# Nanobody design against glutamyl-tRNA synthetase

Target, glutamyl-tRNA synthetase from Bacillales: MGTQINCALSKEMSYAGEIVPLSEMFFKEMPALGEEEQQVINGEQVPELMTHLFSKLEALEPFEAAEIKKTIKEVQKETGIKGKQLFMPIRVAVTGQMHGPELPNTIEVLGKEKVLNRLKQYK

Starting nanobody, numbered sequentially: QVQLVESGGGLVQAGGSLRLSCAASGSIDDFNILGWYRQAPGKQRELVAAINSTGSTNYADSVKGRFTISRDNAKNTVYLQMNSLKPGDTAVYYCNLKQFTRGSVSSYWGQGTQVTVSS

Predicted complex (target, then binder):
Amino acid sequence: MGTQINCALSKEMSYAGEIVPLSEMFFKEMPALGEEEQQVINGEQVPELMTHLFSKLEALEPFEAAEIKKTIKEVQKETGIKGKQLFMPIRVAVTGQMHGPELPNTIEVLGKEKVLNRLKQYK
Amino acid sequence: QVQLVESGGGLVQAGGSLRLSCAASGSIDDFNILGWYRQAPGKQRELVAAINSTGSTNYADSVKGRFTISRDNAKNTVYLQMNSLKPGDTAVYYCNLKQFTRGSVSSYWGQGTQVTVSS
């Protein structure tokens, strides 16, 4: 009885702590950005970041999480953009949210066409 | 680990209908996104239809109004009803179930079932 309750709470807290309903990122056509998200996407580094990332993702085959992760690391090395300044604008651009599942998995799930369309406007 | 087996594919004339089934070896209740994808020769795999745990659906523009995704949790099965089929719907159709856990997304794929629409 207690063990089941503790396991369920731990699972629910980890799952709920990740994000707002994750299905929305998959089903919404274009994320609505709040004020905090707009501040992130308006960072001075974002046009350079998105230009590099867009170009690499456009050419990427296969479009899978492992290769997407490597691609993001290449952008980091080439631009010098790191940490939250790297991954937060990408996350906001593709999901409209500040939090969520692993970014390479998210990008694979959304698919190349949708991701490129969402990144394009921030180049 | 869950196993997914698609069925219901085949050869059909344009204008016809097919119903695809995706039978899961375990409960589908814990999955956040249940979907059908397709891949035609020389093209990338694309989303056809998806349904979430609350019943919300998303369809590719090319199939809206013709295809319907549904789920039966009691039978651990996801369905794709395909009506008014066109030659452009010819592809291998894959069932995909996604589960979100502790900062990751797990995807499970079936083997695929061939759908061929003749003119």

All structures and binding effects described here were predicted, not measured.

## CDR2 and CDR3

The first mutant changed serine 56 to arginine in CDR2 and phenylalanine 100 to tyrosine in CDR3. Per the model, binding moved far downward from the start. Ser56 had grazed target Phe27, and Phe100 had rested against target Leu22. The mutant had no reliable pose, so contacts could not explain the loss.

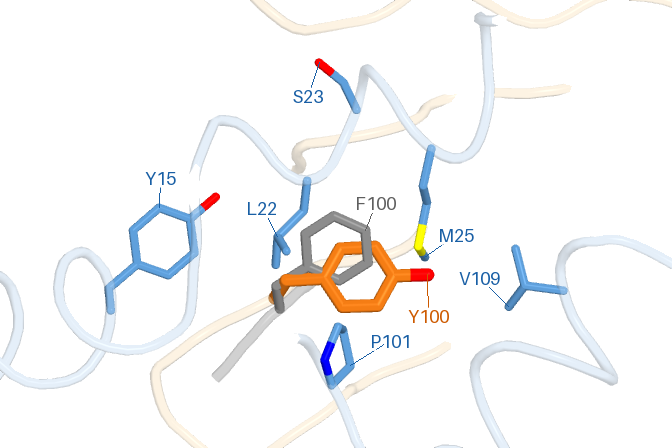
Phenylalanine 100 (gray) to tyrosine (orange), overlaid on the earlier pose, with target residues including Leu22, Met25 and Pro101 in blue. Dashes in these pictures mark polar contacts in a single prediction; a bond that most other predictions lack is treated as absent in the text.

Next came alanine 50 to tyrosine and asparagine 58 to lysine in CDR2, with glycine 103 to methionine in CDR3. The predicted hold was much looser. Ala50 had contacted target Phe26 and Phe27, Asn58 had hydrogen-bonded to that Phe26's backbone, and Gly103 had brushed target Glu102. No dependable pose emerged, though tyrosine may have been too bulky beside the two rings.

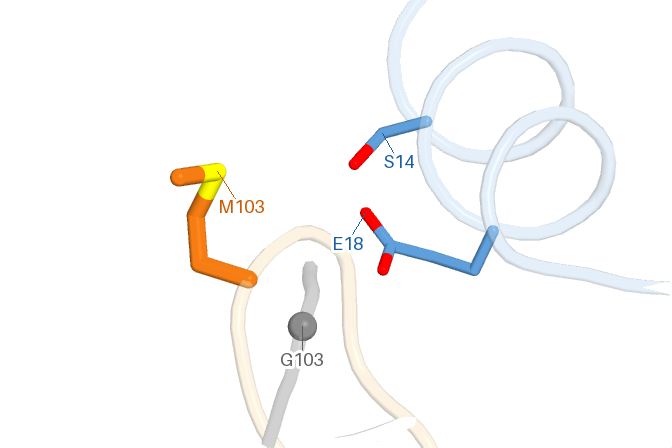
Glycine 103 to methionine, overlaid on the earlier pose near target Ser14 and Glu18.

With serine 56 to arginine and CDR3's valine 105 to alanine, predicted affinity rose, making this the best design so far. Arg56 reached further than serine, lying against target Phe27 and forming a salt bridge with Glu24. Ala105 kept valine's contact with target Asn105 and added Pro101 and Val109. In the shifted pose, binder Lys98 engaged target Phe26 and Val109, while binder Ala50 and Asn58 lost their links to Phe26. Either change could have driven the gain.

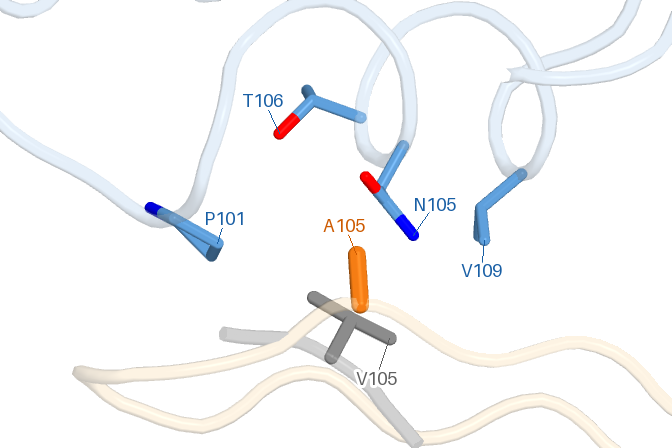
Valine 105 to alanine, with target Pro101, Asn105, Thr106 and Val109.

## CDR3 near target Pro101 and Val109

After lysine 98 to methionine and arginine 102 to tyrosine, modelled binding dropped far below the best design so far. Arg102 had only skimmed the target, whereas Lys98 had hydrogen-bonded to target Val109's backbone. Methionine's side chain cannot donate that bond, but without a trustworthy pose this explanation remained a guess.

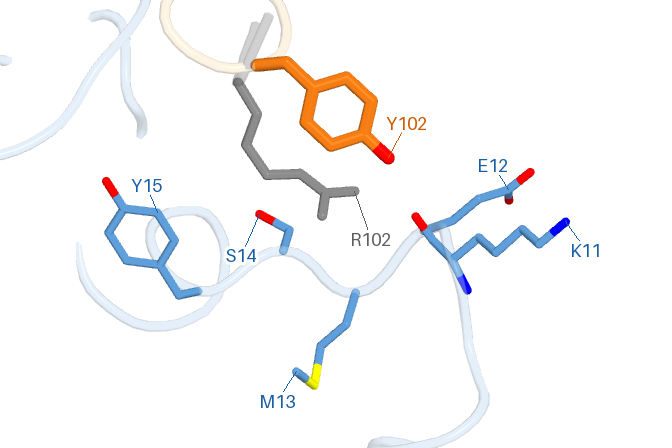
Arginine 102 to tyrosine, overlaid on the earlier pose beside target Lys11 through Tyr15.

Another mutant paired arginine 102 to methionine with alanine 105 to leucine. Its computed hold was far looser. Met102 found no lasting contact, and Leu105 traded target Pro101 for Glu108. The pose shifted: binder Ile33 and Lys98 left target Phe26, and Lys98 exchanged its backbone bond for a salt bridge to target Glu108. The larger leucine may have displaced the loop.

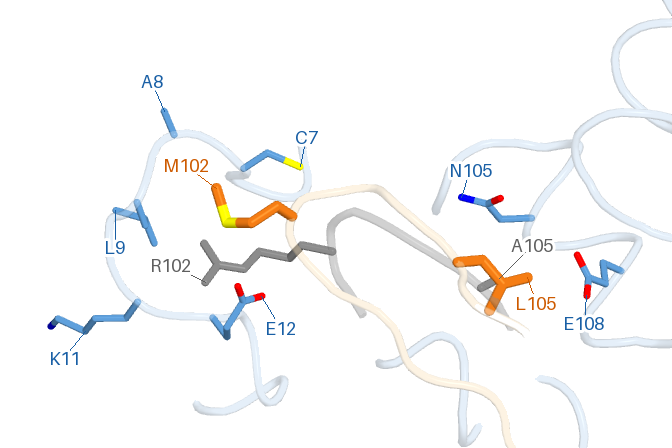
Alanine 105 to leucine and arginine 102 to methionine, with target residues including Lys11, Asn105 and Glu108.

With threonine 54 to valine in CDR2, plus serine 104 to glycine and serine 107 to glycine in CDR3, expected affinity fell steeply. Position 54 lost its faint touch on target Pro21, while both glycines stayed marginal, like the serines. Elsewhere, binder Ala105 left target Pro101 and Asn105, and binder Asn52 lost a hydrogen bond to target Glu24. The glycines perhaps made CDR3 too flexible.

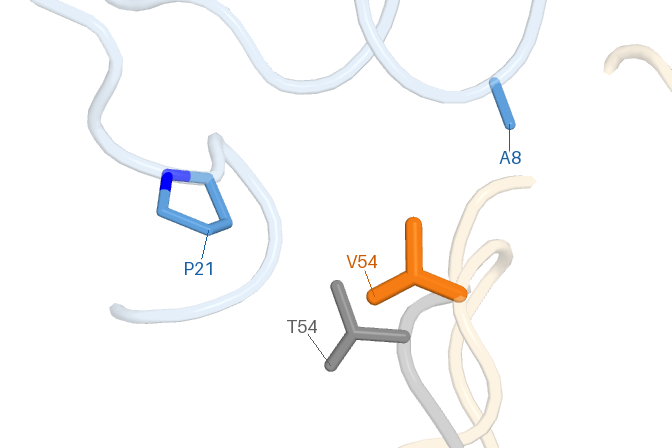
Threonine 54 to valine, with target Ala8 and Pro21.

## CDR2 around target Phe27

Asparagine 58 to glutamate with serine 107 to asparagine moved modelled binding upward, and both were carried forward. Glu58 stayed against target Phe27 and added a salt bridge to Lys114, while Asn107 settled against target Val109, which serine had only grazed. Binder Ala50 regained target Phe26, although binder Asn52 lost its bond to target Glu24. Charge pairing and closer packing could both have helped.

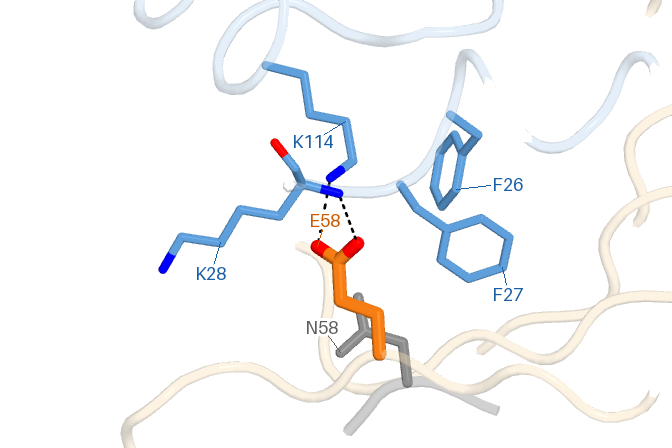
Asparagine 58 to glutamate, with target Phe26, Phe27, Lys28 and Lys114.

The next changes were asparagine 52 to aspartate, threonine 54 to serine and glycine 103 to arginine. The predicted hold was about the same, so they were not kept. Despite a pose shift, Asp52 preserved asparagine's hydrogen bond to target Ser23 and contact with Phe27. Positions 54 and 103 remained peripheral, which probably explained their tolerance here.

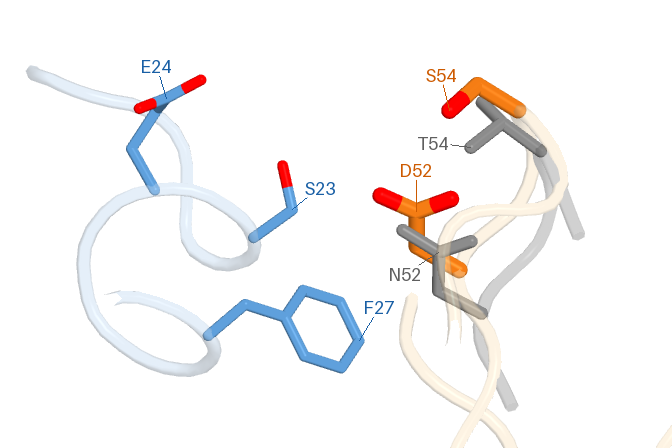
Asparagine 52 to aspartate and threonine 54 to serine, with target Ser23, Glu24 and Phe27.

On changing arginine 56 to glutamate and serine 104 to glycine, computed affinity fell sharply. The pose moved, and Glu56 kept target Phe27 but lost the salt bridge to target Glu24, whose like charge may have repelled it. Gly104 still only brushed target Pro101, but it had appeared in an earlier large loss and could have shared the blame.

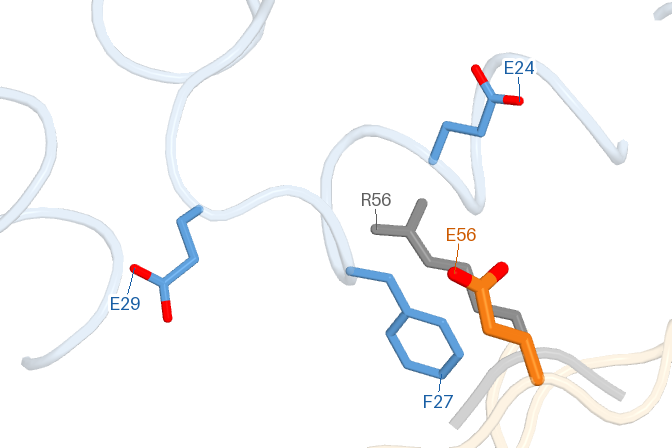
Arginine 56 to glutamate, with target Glu24, Phe27 and Glu29.

## CDR3 and CDR1 around target Leu22

After glutamate 58 to histidine and phenylalanine 100 to isoleucine, predicted binding moved below the best design so far. His58 retained target Phe27 without the salt bridge to Lys114. Ile100 kept target Met25 and Val109 but no longer reached Leu22. Either the missing charge or the missing ring could have mattered.

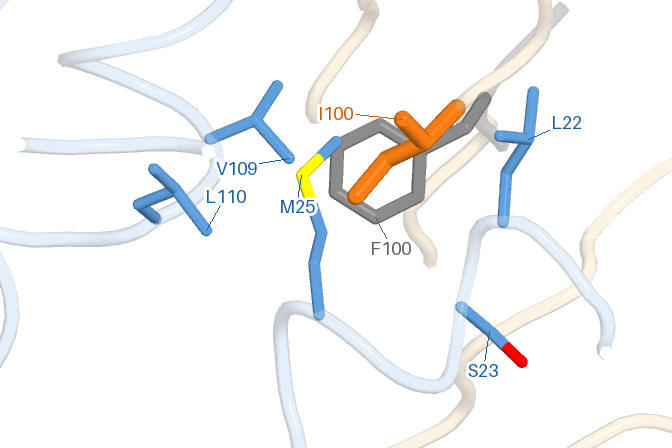
Phenylalanine 100 to isoleucine, with target residues including Leu22, Met25 and Val109.

Then came phenylalanine 31 to glutamine in CDR1, threonine 54 to serine and phenylalanine 100 to tyrosine. The modelled hold was tighter, and this became the best design so far. In a shifted pose, Tyr100 kept target Leu22 and Met25, left Val109, and added Ile19, Pro101 and Thr106, a largely nonpolar patch suited to a broad ring. Gln31 newly grazed target Leu22, and position 54 still lacked a steady partner. Binder Asn107 gained a hydrogen bond to target Glu108, while binder Arg56 lost its salt bridge. Tyr100 had also been in the first mutant, so any benefit probably depended on the surrounding sequence.

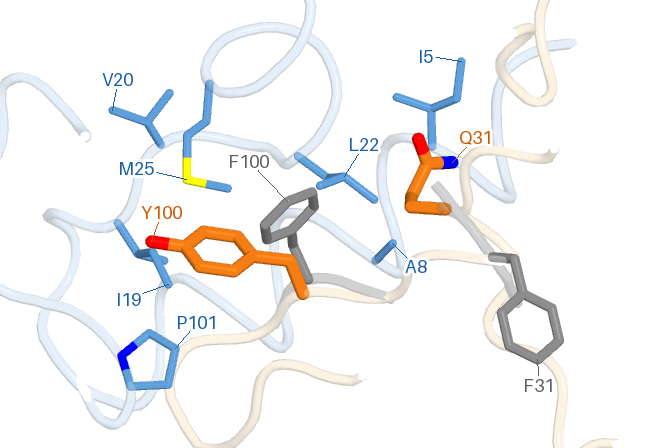
Phenylalanine 100 to tyrosine and phenylalanine 31 to glutamine, with the old binder overlaid on the new pose near target Ile19, Leu22, Met25 and Pro101.

With alanine 50 to aspartate and tyrosine 100 to glutamine, predicted affinity plunged. The mutant could not be placed reliably. Plausibly, aspartate put a charge against target Phe26, where alanine had fitted, and polar glutamine was a poor match for tyrosine's patch.

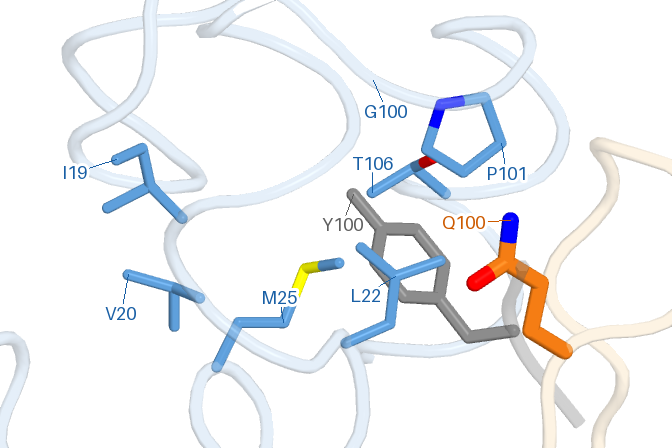
Tyrosine 100 to glutamine, with target residues including Ile19, Leu22, Met25 and Pro101.

Aspartate 30 to serine in CDR1 with tyrosine 100 to valine moved computed binding downward. Neither residue at position 30 made a stable contact. Val100 held target Leu22 and Pro101 but lost Ile19, Met25 and Thr106, suggesting it was too small to span the patch.

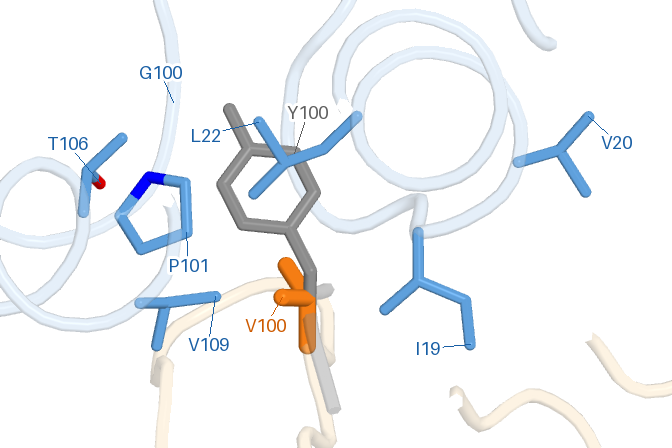
Tyrosine 100 to valine, with target residues including Ile19, Leu22, Pro101 and Thr106.

A further mutant combined isoleucine 33 to alanine in CDR1, arginine 102 to valine and serine 104 to threonine. The expected hold was much looser. Ala33 kept target Phe26 but lost Leu22 and Phe27, while positions 102 and 104 still touched only lightly. Binder Asn107 left target Glu108, and binder Arg56 recovered its salt bridge. Lost hydrophobic packing at position 33 was a plausible cause, though never isolated.

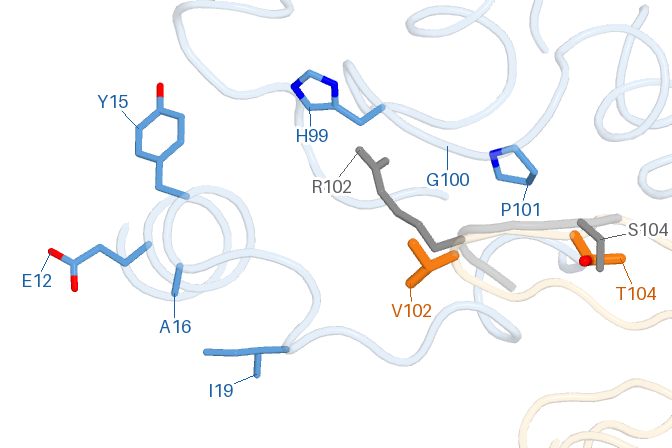
Arginine 102 to valine and serine 104 to threonine, with target residues including Ala16, Ile19, Gly100 and Pro101.

With threonine 57 to proline in CDR2, tyrosine 100 to phenylalanine and asparagine 107 to glutamine, modelled affinity fell a long way. The pose shifted, and Phe100 traded target Ile19, Pro101 and Thr106 for Ser23 and Val109. Gln107 kept target Val109 but lost the bond to Glu108. Pro57, like threonine, hardly met target Phe27, yet may have distorted CDR2, where Asn52 lost its bond to target Ser23.

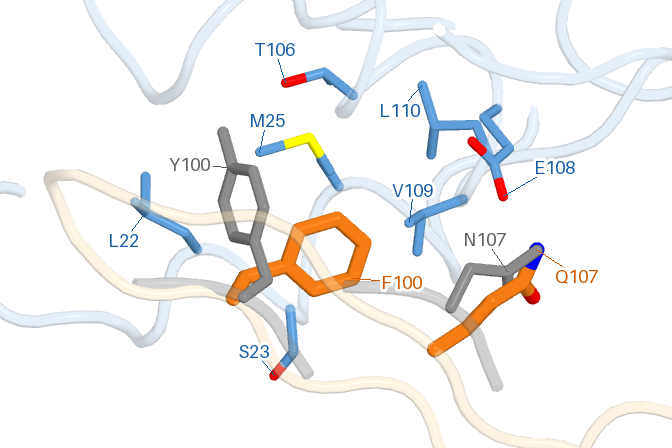
Tyrosine 100 to phenylalanine and asparagine 107 to glutamine, with target residues including Leu22, Met25, Glu108 and Val109.

## The whole interface

The best design overall carried Gln31, Ser54, Arg56, Glu58, Tyr100, Ala105 and Asn107. It was predicted to bind far better than the start, with moderate confidence in its interface.

Final nanobody: QVQLVESGGGLVQAGGSLRLSCAASGSIDDQNILGWYRQAPGKQRELVAAINSSGRTEYADSVKGRFTISRDNAKNTVYLQMNSLKPGDTAVYYCNLKQYTRGSASNYWGQGTQVTVSS

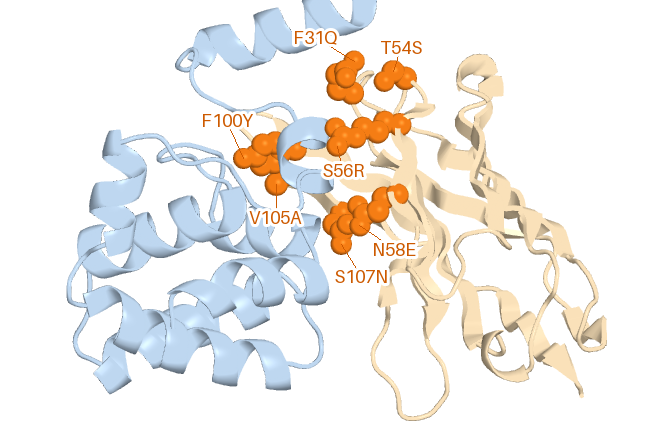
The final complex, with the target pale blue, the binder pale orange and side chains that differ from the start as orange spheres.

No change was tested alone, so these preferences are inferred. The predictions favored hydrophobic cover for target Leu22, Phe26 and Phe27, supplied by the binder's bulky Ile33 and small Ala50. In the final context, they also favored tyrosine at binder position 100, spanning target Ile19, Met25 and Pro101.

Around that core, they favored an acid at binder position 58 for target Lys114, arginine at 56 along target Phe27, and a small side chain at 105. Hydrogen bonds ran from binder Asn52, Lys98 and Asn107 to target Ser23, the Val109 backbone and Glu108, respectively, and from framework Gln44 to target Lys112.

They disfavored binders with bulk or charge at 50, an acid at 56, proline at 57, a shortened 33, a nonaromatic 100, or replacements for Lys98 or the lightly touching Arg102 and Ser104.